Side-chain changes in a minibinder for biotin carboxyl carrier protein

The starting design was a 67-residue minibinder that rested its first and third helices against the biotin carboxyl carrier protein of acetyl-CoA carboxylase from Actinomycetes. All structures and binding outcomes here were predictions, with no experiments behind them.

Target: MATHEISTPLPGIFYRSPGPGKPPYVSEGDHVDAGQAIGLVEIMKQFSEVKSDVAGVIDEFVVDDLGEVDPGTVIAILTEDQ

Starting binder: SEEEMTEEDEEMFREWYRERLRMHRRFLGEPEDEEEIERLMRPDPEMYQRMREAYRRRLARLRRALQ

Predicted starting complex, target first:
């Protein structure tokens, strides 16, 4: 089993959902596919999806909804599929 | 709390929040007219307070960085 960190190269605000009244993209304990969006980062009044680069299970969101991020901030920790 | 928001800070927060709501609606392809945005700002008091607290933390960081 390999632990994998998802981080952002971009500074901004992290969102767990695509908008008000919408469910989160994924929750802790959920399985995700490679390329699957797990959240949204706002940068200069535009959004960019944060995507997992591996298939695996979300262990933890290190950054909470509406949390500020800097380049290289770890957003989530996953256990990668074997 | 770390810092109290002034009346000016509160007004700036409300404009900031409205802008974020418009951004989210645009991202989702949903209506962003003023009436719709005001509706979103009122029916979910929990989200409003969460956004306000996030804004307050941002202000505190900014002010600390400007020392």
């Amino acid at each position: 089993m390999a632990t994998h960190e998802i981080s952002t190269p971009l500074p901004g605000i992290f969102y767990r959902s695509p908008g008000p009244g919408k469910p989160p993209y994924v929750s802790e304990g959920d399985h995700v596919d490679a390329g699957q969006a797990i959240g949204l980062v706002e940068i200069m009044k535009q959004f960019s999806e944060v995507k997992s680069d591996v298939a695996g299970v979300i262990d933890e969101f290190v950054v909470d909804d509406l949390g500020e991020v800097d380049p290289g901030t770890v957003i989530a920790i996953l256990t990668e599929d074997q | 709390s770390e810092e109290e928001m002034t009346e000016e800070d509160e007004e700036m927060f409300r404009e900031w929040y409205r802008e974020r709501l418009r951004m989210h609606r645009r991202f989702l392809g949903e209506p962003e007219d003023e009436e719709e945005i005001e509706r979103l700002m009122r029916p979910d008091p929990e989200m409003y307070q969460r956004m306000r607290e996030a804004y307050r933390r941002r202000l505190a960081r900014l002010r600390r960085a400007l020392q």

Helix 1 covered the target's P18 to P20 loop and nearby strand residues, including F47 and E42, while helix 3 lay over target L66 and its acidic neighbours. Each mutant was made from, and compared with, the best binder so far, which I call the template.

The first mutant combined F27->W and A54->S. F27 in helix 1 had touched target P18, L40, F47 and E49, and A54 in helix 3 had touched target L66. Predicted affinity was about unchanged. W27 lost target P18, S54 hydrogen-bonded to the target's L66 backbone, and binder R61 lost its salt bridge to target D70. Gains and losses may have cancelled, and the template stayed.

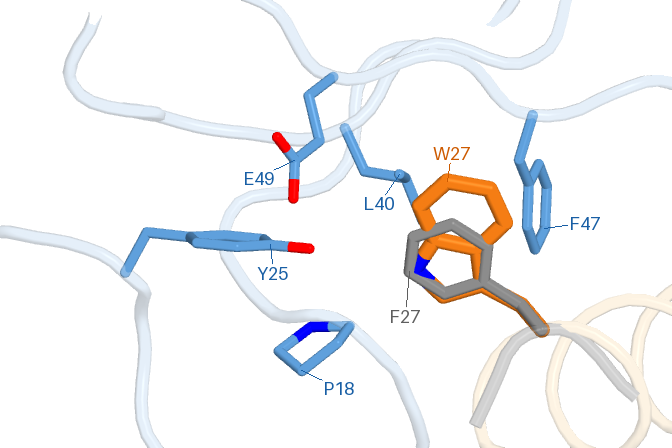
F27->W near target P18, L40, F47 and E49, with the old side chain gray, the new one orange and target residues blue. Dashes in these pictures mark polar contacts in a single prediction; some don't hold up in repeat predictions, and the text doesn't count them.

H24->V came with R61->K. H24 in helix 1 had nestled among target Y15, G19, P20 and F47 and hydrogen-bonded to the P18 backbone, while R61 in helix 3 had paired with target E68 and D70. Predicted affinity fell sharply, and the binder could not be placed reliably. Valine may have been too small to replace the ring, though the lysine could have contributed.

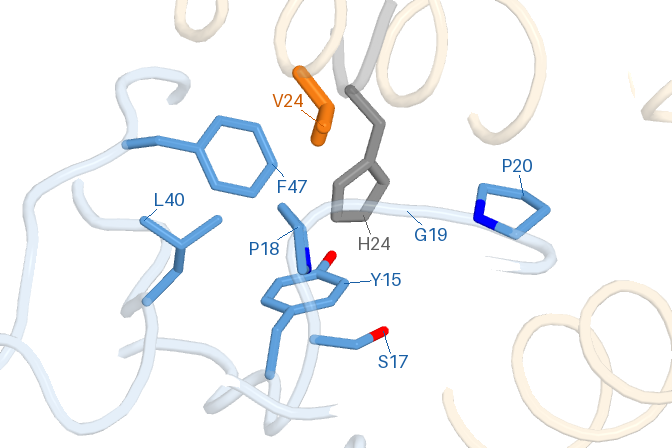
H24->V among target Y15, P18, P20 and F47.

Next were R20->M, F27->I and R50->Y. R20 in helix 1 had formed a salt bridge with target E42, F27 had covered target L40 and F47, and R50 in helix 3 had met target D65 and L66. This mutant was predicted to bind far worse. No trustworthy complex emerged, and losing either the charge pairs or the ring could have been responsible.

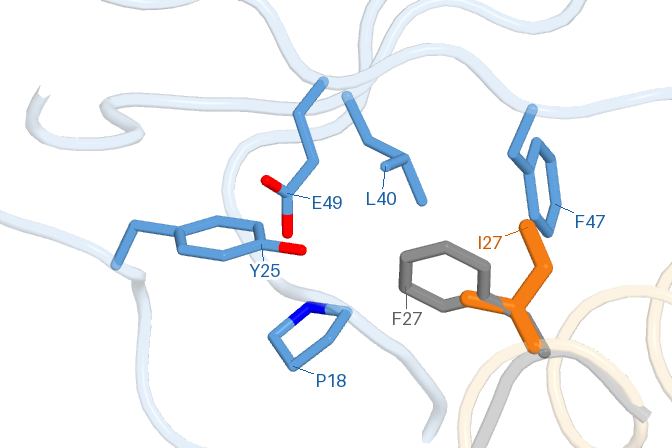
F27->I, overlaid on the earlier pose, near target L40, F47 and E49.

M23->D replaced a helix 1 methionine lying against target E42, K45 and F47. The change was predicted to be very harmful, leaving no dependable binding mode. Aspartate probably removed nonpolar packing while bringing a negative charge close to target E42.

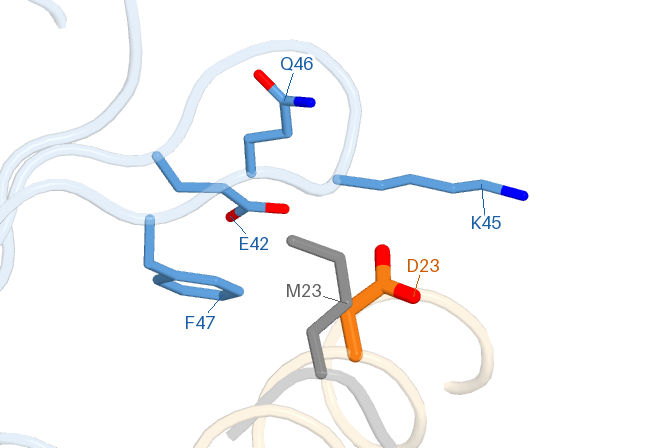
M23->D beside target E42, K45 and F47.

R20->S altered only the arginine that lay along target E42 and paired with its charge. Predicted affinity was far lower, and the binder's position became uncertain. A short, neutral serine presumably could supply neither the reach nor the attraction.

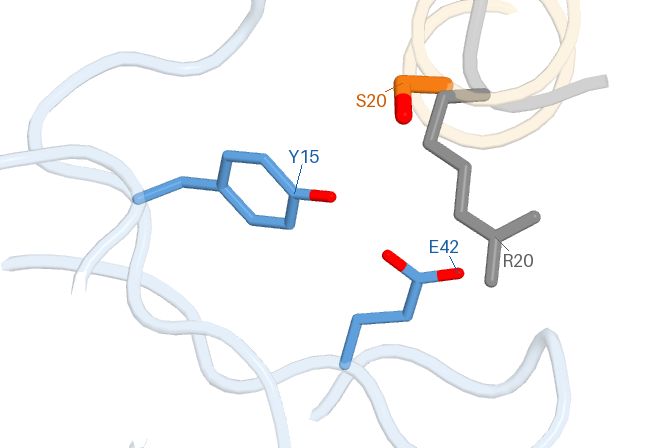
R20->S near target Y15 and E42.

Another mutant joined R20->G to E30->I. R20 had formed a salt bridge with target E42, and the loop residue E30 with target K22. It was expected to be a much weaker binder and had no reliable placement. Judging by the serine result, losing R20 may have been enough, and glycine also tends to destabilize helices.

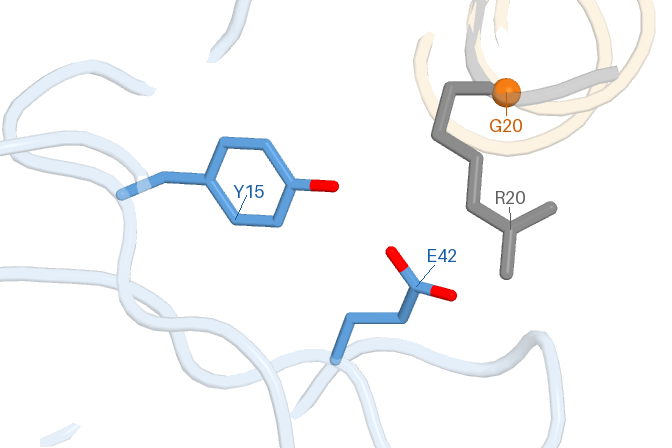
R20->G, superimposed on the earlier pose, near target Y15 and E42.

R20->V, F27->M and R57->Y were tried together. R20 had engaged target E42 and F27 the patch around target F47, while R57 in helix 3 had only grazed target L66. Predicted affinity again dropped steeply, with no credible complex to inspect. The missing R20 was a likely cause, so little could be concluded about the other changes.

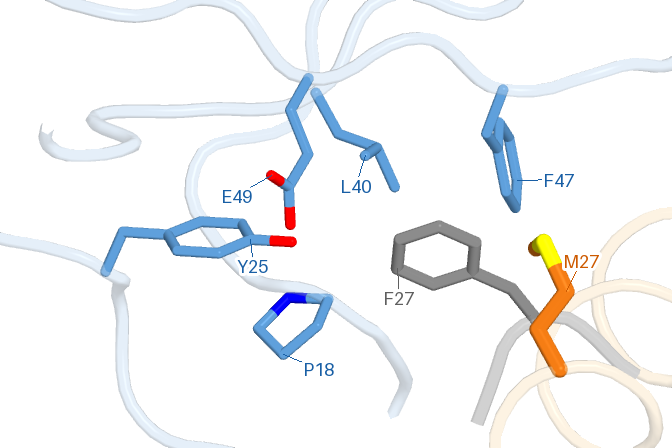
F27->M, placed on the earlier pose, near target P18, L40 and F47.

H24->W enlarged the ring that sat among target Y15, G19, P20 and F47. It was predicted to be harmless but no improvement, so the template stayed. Tryptophan kept those neighbours without the hydrogen bond to target P18, and binder W16 lost contact with target I13. This suggested that the hydrogen bond was dispensable when a ring filled the site.

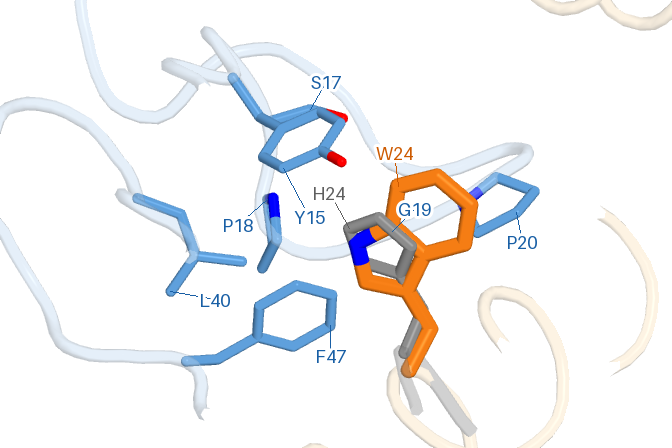
H24->W among target Y15, G19, P20 and F47.

H24->F at that same site was combined with M47->A and R50->K in helix 3. M47 had made no lasting contact, and R50 had met target D65 and L66. Predicted affinity rose, and this became the template. F24 kept histidine's neighbours and also packed against target P18, A47 brushed target P20, and K50 preserved the salt bridge to target D65. Binder Y17 gained target P20, while binder W16 lost target I13. A nonpolar ring plausibly suited these prolines and aromatics, but no change was tested alone.

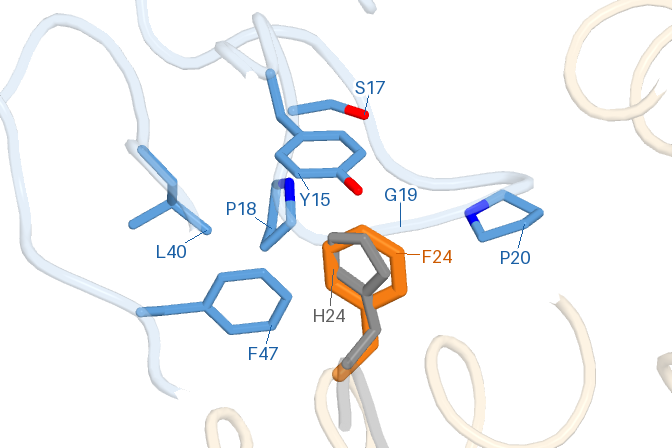
H24->F among target Y15, P18, P20 and F47.

Y17->F, E19->Y and F24->I all lay in helix 1. Y17 had touched target P20, E19 had paired with target K45, and F24 had filled the site by target Y15 and F47. The mutant was predicted to bind much worse, and its arrangement on the target was unresolved. Branched isoleucine may have fitted poorly where a flat ring had been, although the lost salt bridge could also have mattered.

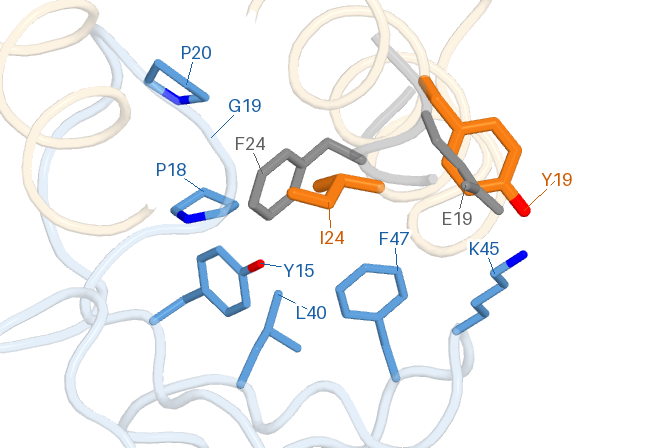
F24->I and E19->Y near target Y15, P20, K45 and F47.

E19->W and F24->M again replaced the partner of target K45 and the ring beside target Y15. Predicted affinity fell a long way, with no reliable structure. Even a flexible hydrophobic chain seemed unable to stand in for the ring, but the loss of E19 again clouded that reading.

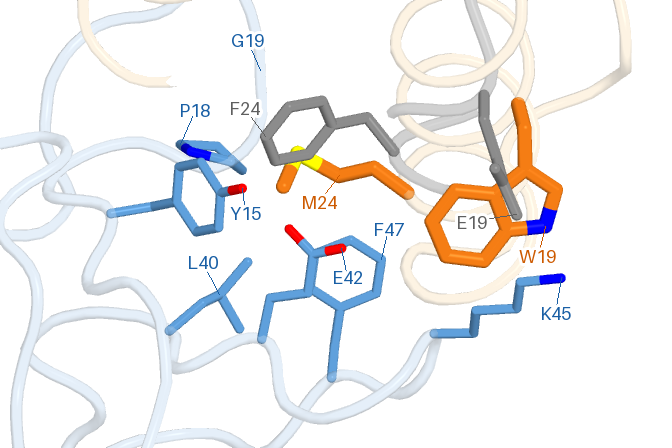
F24->M and E19->W near target Y15, E42, K45 and F47.

Then came F27->L, E30->W and R58->K. In this template F27 had touched target L40 and F47, while E30 and the helix 3 residue R58 had paired with target K22 and E68, respectively. The result was expected to be a weaker binder. L27 kept only target F47, W30 lay against target G19, P20 and K22, and K58 hardly reached target E68. Binder L28 traded target K22 for F47. The new packing apparently did not repay the lost salt bridges and ring.

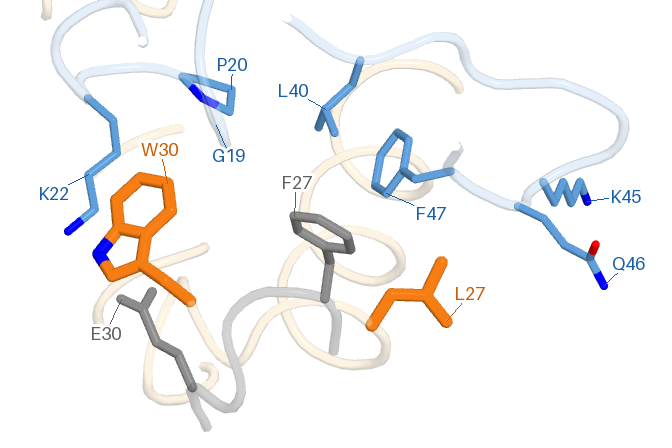
F27->L and E30->W near target P20, K22, L40 and F47.

E3->D and E32->D shortened acidic loop residues that had no consistent contact with the target. Predicted affinity was higher, and both changes entered the template. Neither aspartate made steady contact either, so the interface did not explain the gain.

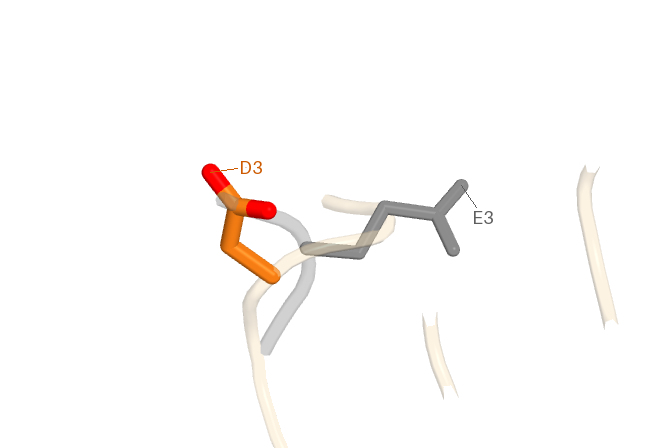
E3->D, with no target residue near enough to show.

P43->E changed a helix 2 residue that also lacked a steady target partner. It was predicted to be helpful and was carried forward. E43 gained no lasting contact. Removing a proline might have eased the helix geometry, but that was only a guess.

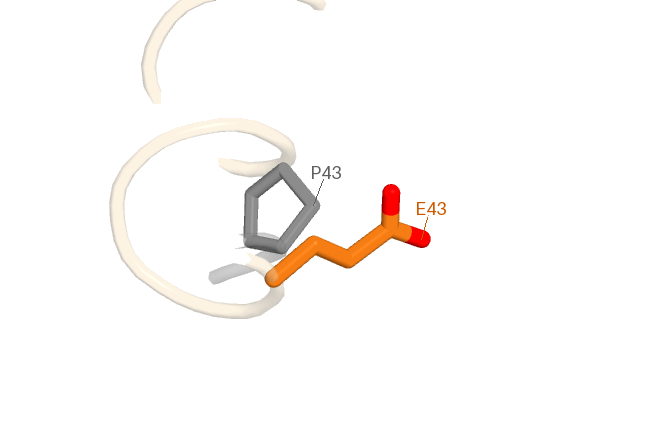
P43->E, with no target residue within drawing range.

L21->I was paired with R58->N. L21 in helix 1 had rested on target P20, and R58 by now had touched target I13, paired with E68 and hydrogen-bonded to the L66 backbone. Predicted affinity fell. I21 lost steady contact and N58 only skimmed target E68, although binder F24 gained target L40. Both replacements probably lacked the reach of the originals.

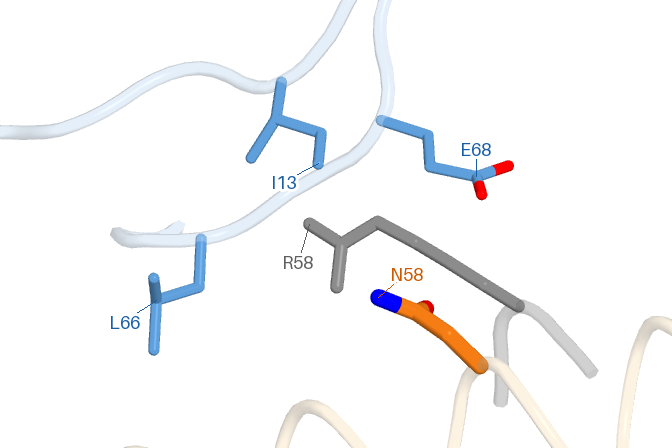
R58->N near target I13, L66 and E68.

F24->W and A54->F enlarged the ring beside target Y15 and the alanine over target L66. Together they were predicted to be harmful. W24 kept the same partners, F54 spread across target I13, L66 and E68, and binder F27 gained target E49, so the contacts gave no clear reason. Since tryptophan had been tolerated earlier, crowding at binder position 54 was one possibility.

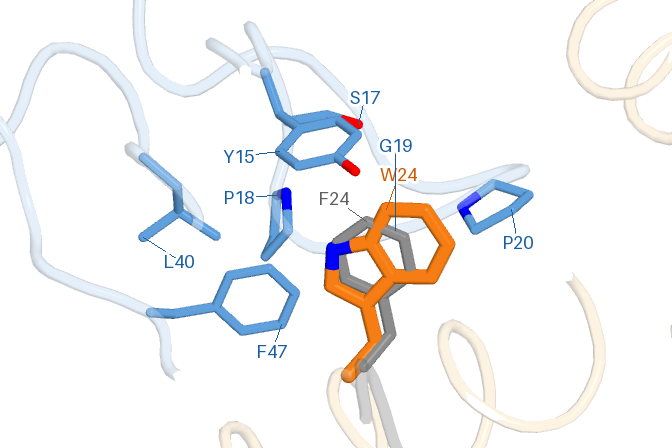
F24->W among target Y15, P18, P20 and F47.

D44->L and M51->F changed a loop residue with no steady contact and a helix 3 residue resting on target L66. This mutant was predicted to bind better and became the template. L44 settled against target P20, F51 spanned target Y15, P20 and L66, and binder F27 gained target E49. Together the changes probably joined the two helices' footprints into a more continuous nonpolar surface.

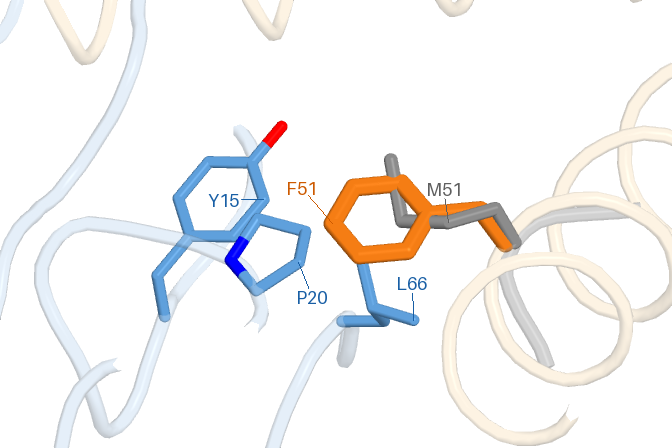
M51->F beside target Y15, P20 and L66.

That mutant was the best overall, with predicted affinity far higher than at the start. It carried E3->D, H24->F, E32->D, P43->E, D44->L, M47->A, R50->K and M51->F.

Final binder: SEDEMTEEDEEMFREWYRERLRMFRRFLGEPDDEEEIERLMRELPEAYQKFREAYRRRLARLRRALQ

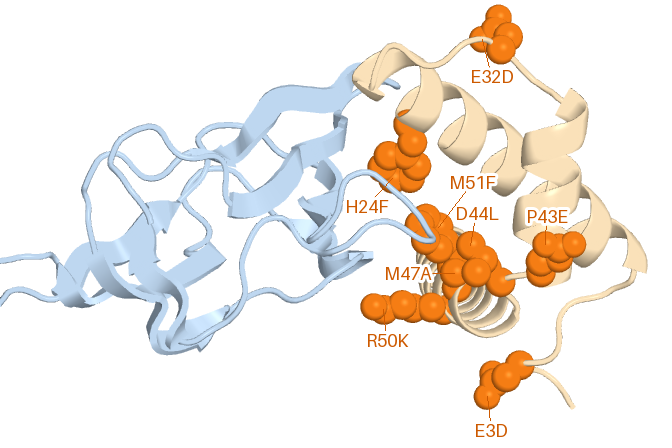
The final complex, with the target pale blue, the binder pale orange and side chains that differ from the start as orange spheres.

For this target, the predictions favored a nonpolar centre edged with complementary charges. The centre used an aromatic ring at binder position 24 among target Y15, P20 and F47, with binder M23 and F27 also against target F47. Binder Y17, L21, L44 and F51 gathered around target P20. At the edge, the best-supported requirement was binder R20 opposite target E42. Binder E30, K50 and R61 paired with target K22, D65 and E68, respectively, though none was tested alone.

The clearest things to avoid, by these predictions, were aspartate at binder position 23 and loss of R20. Nonaromatic residues at 24 or 27, bulk at 54 and replacement of E19 or R58 also went with lower predicted affinity, but only in combined mutants. Changes away from the interface were worth trying too, since some raised predicted affinity without making contacts of their own.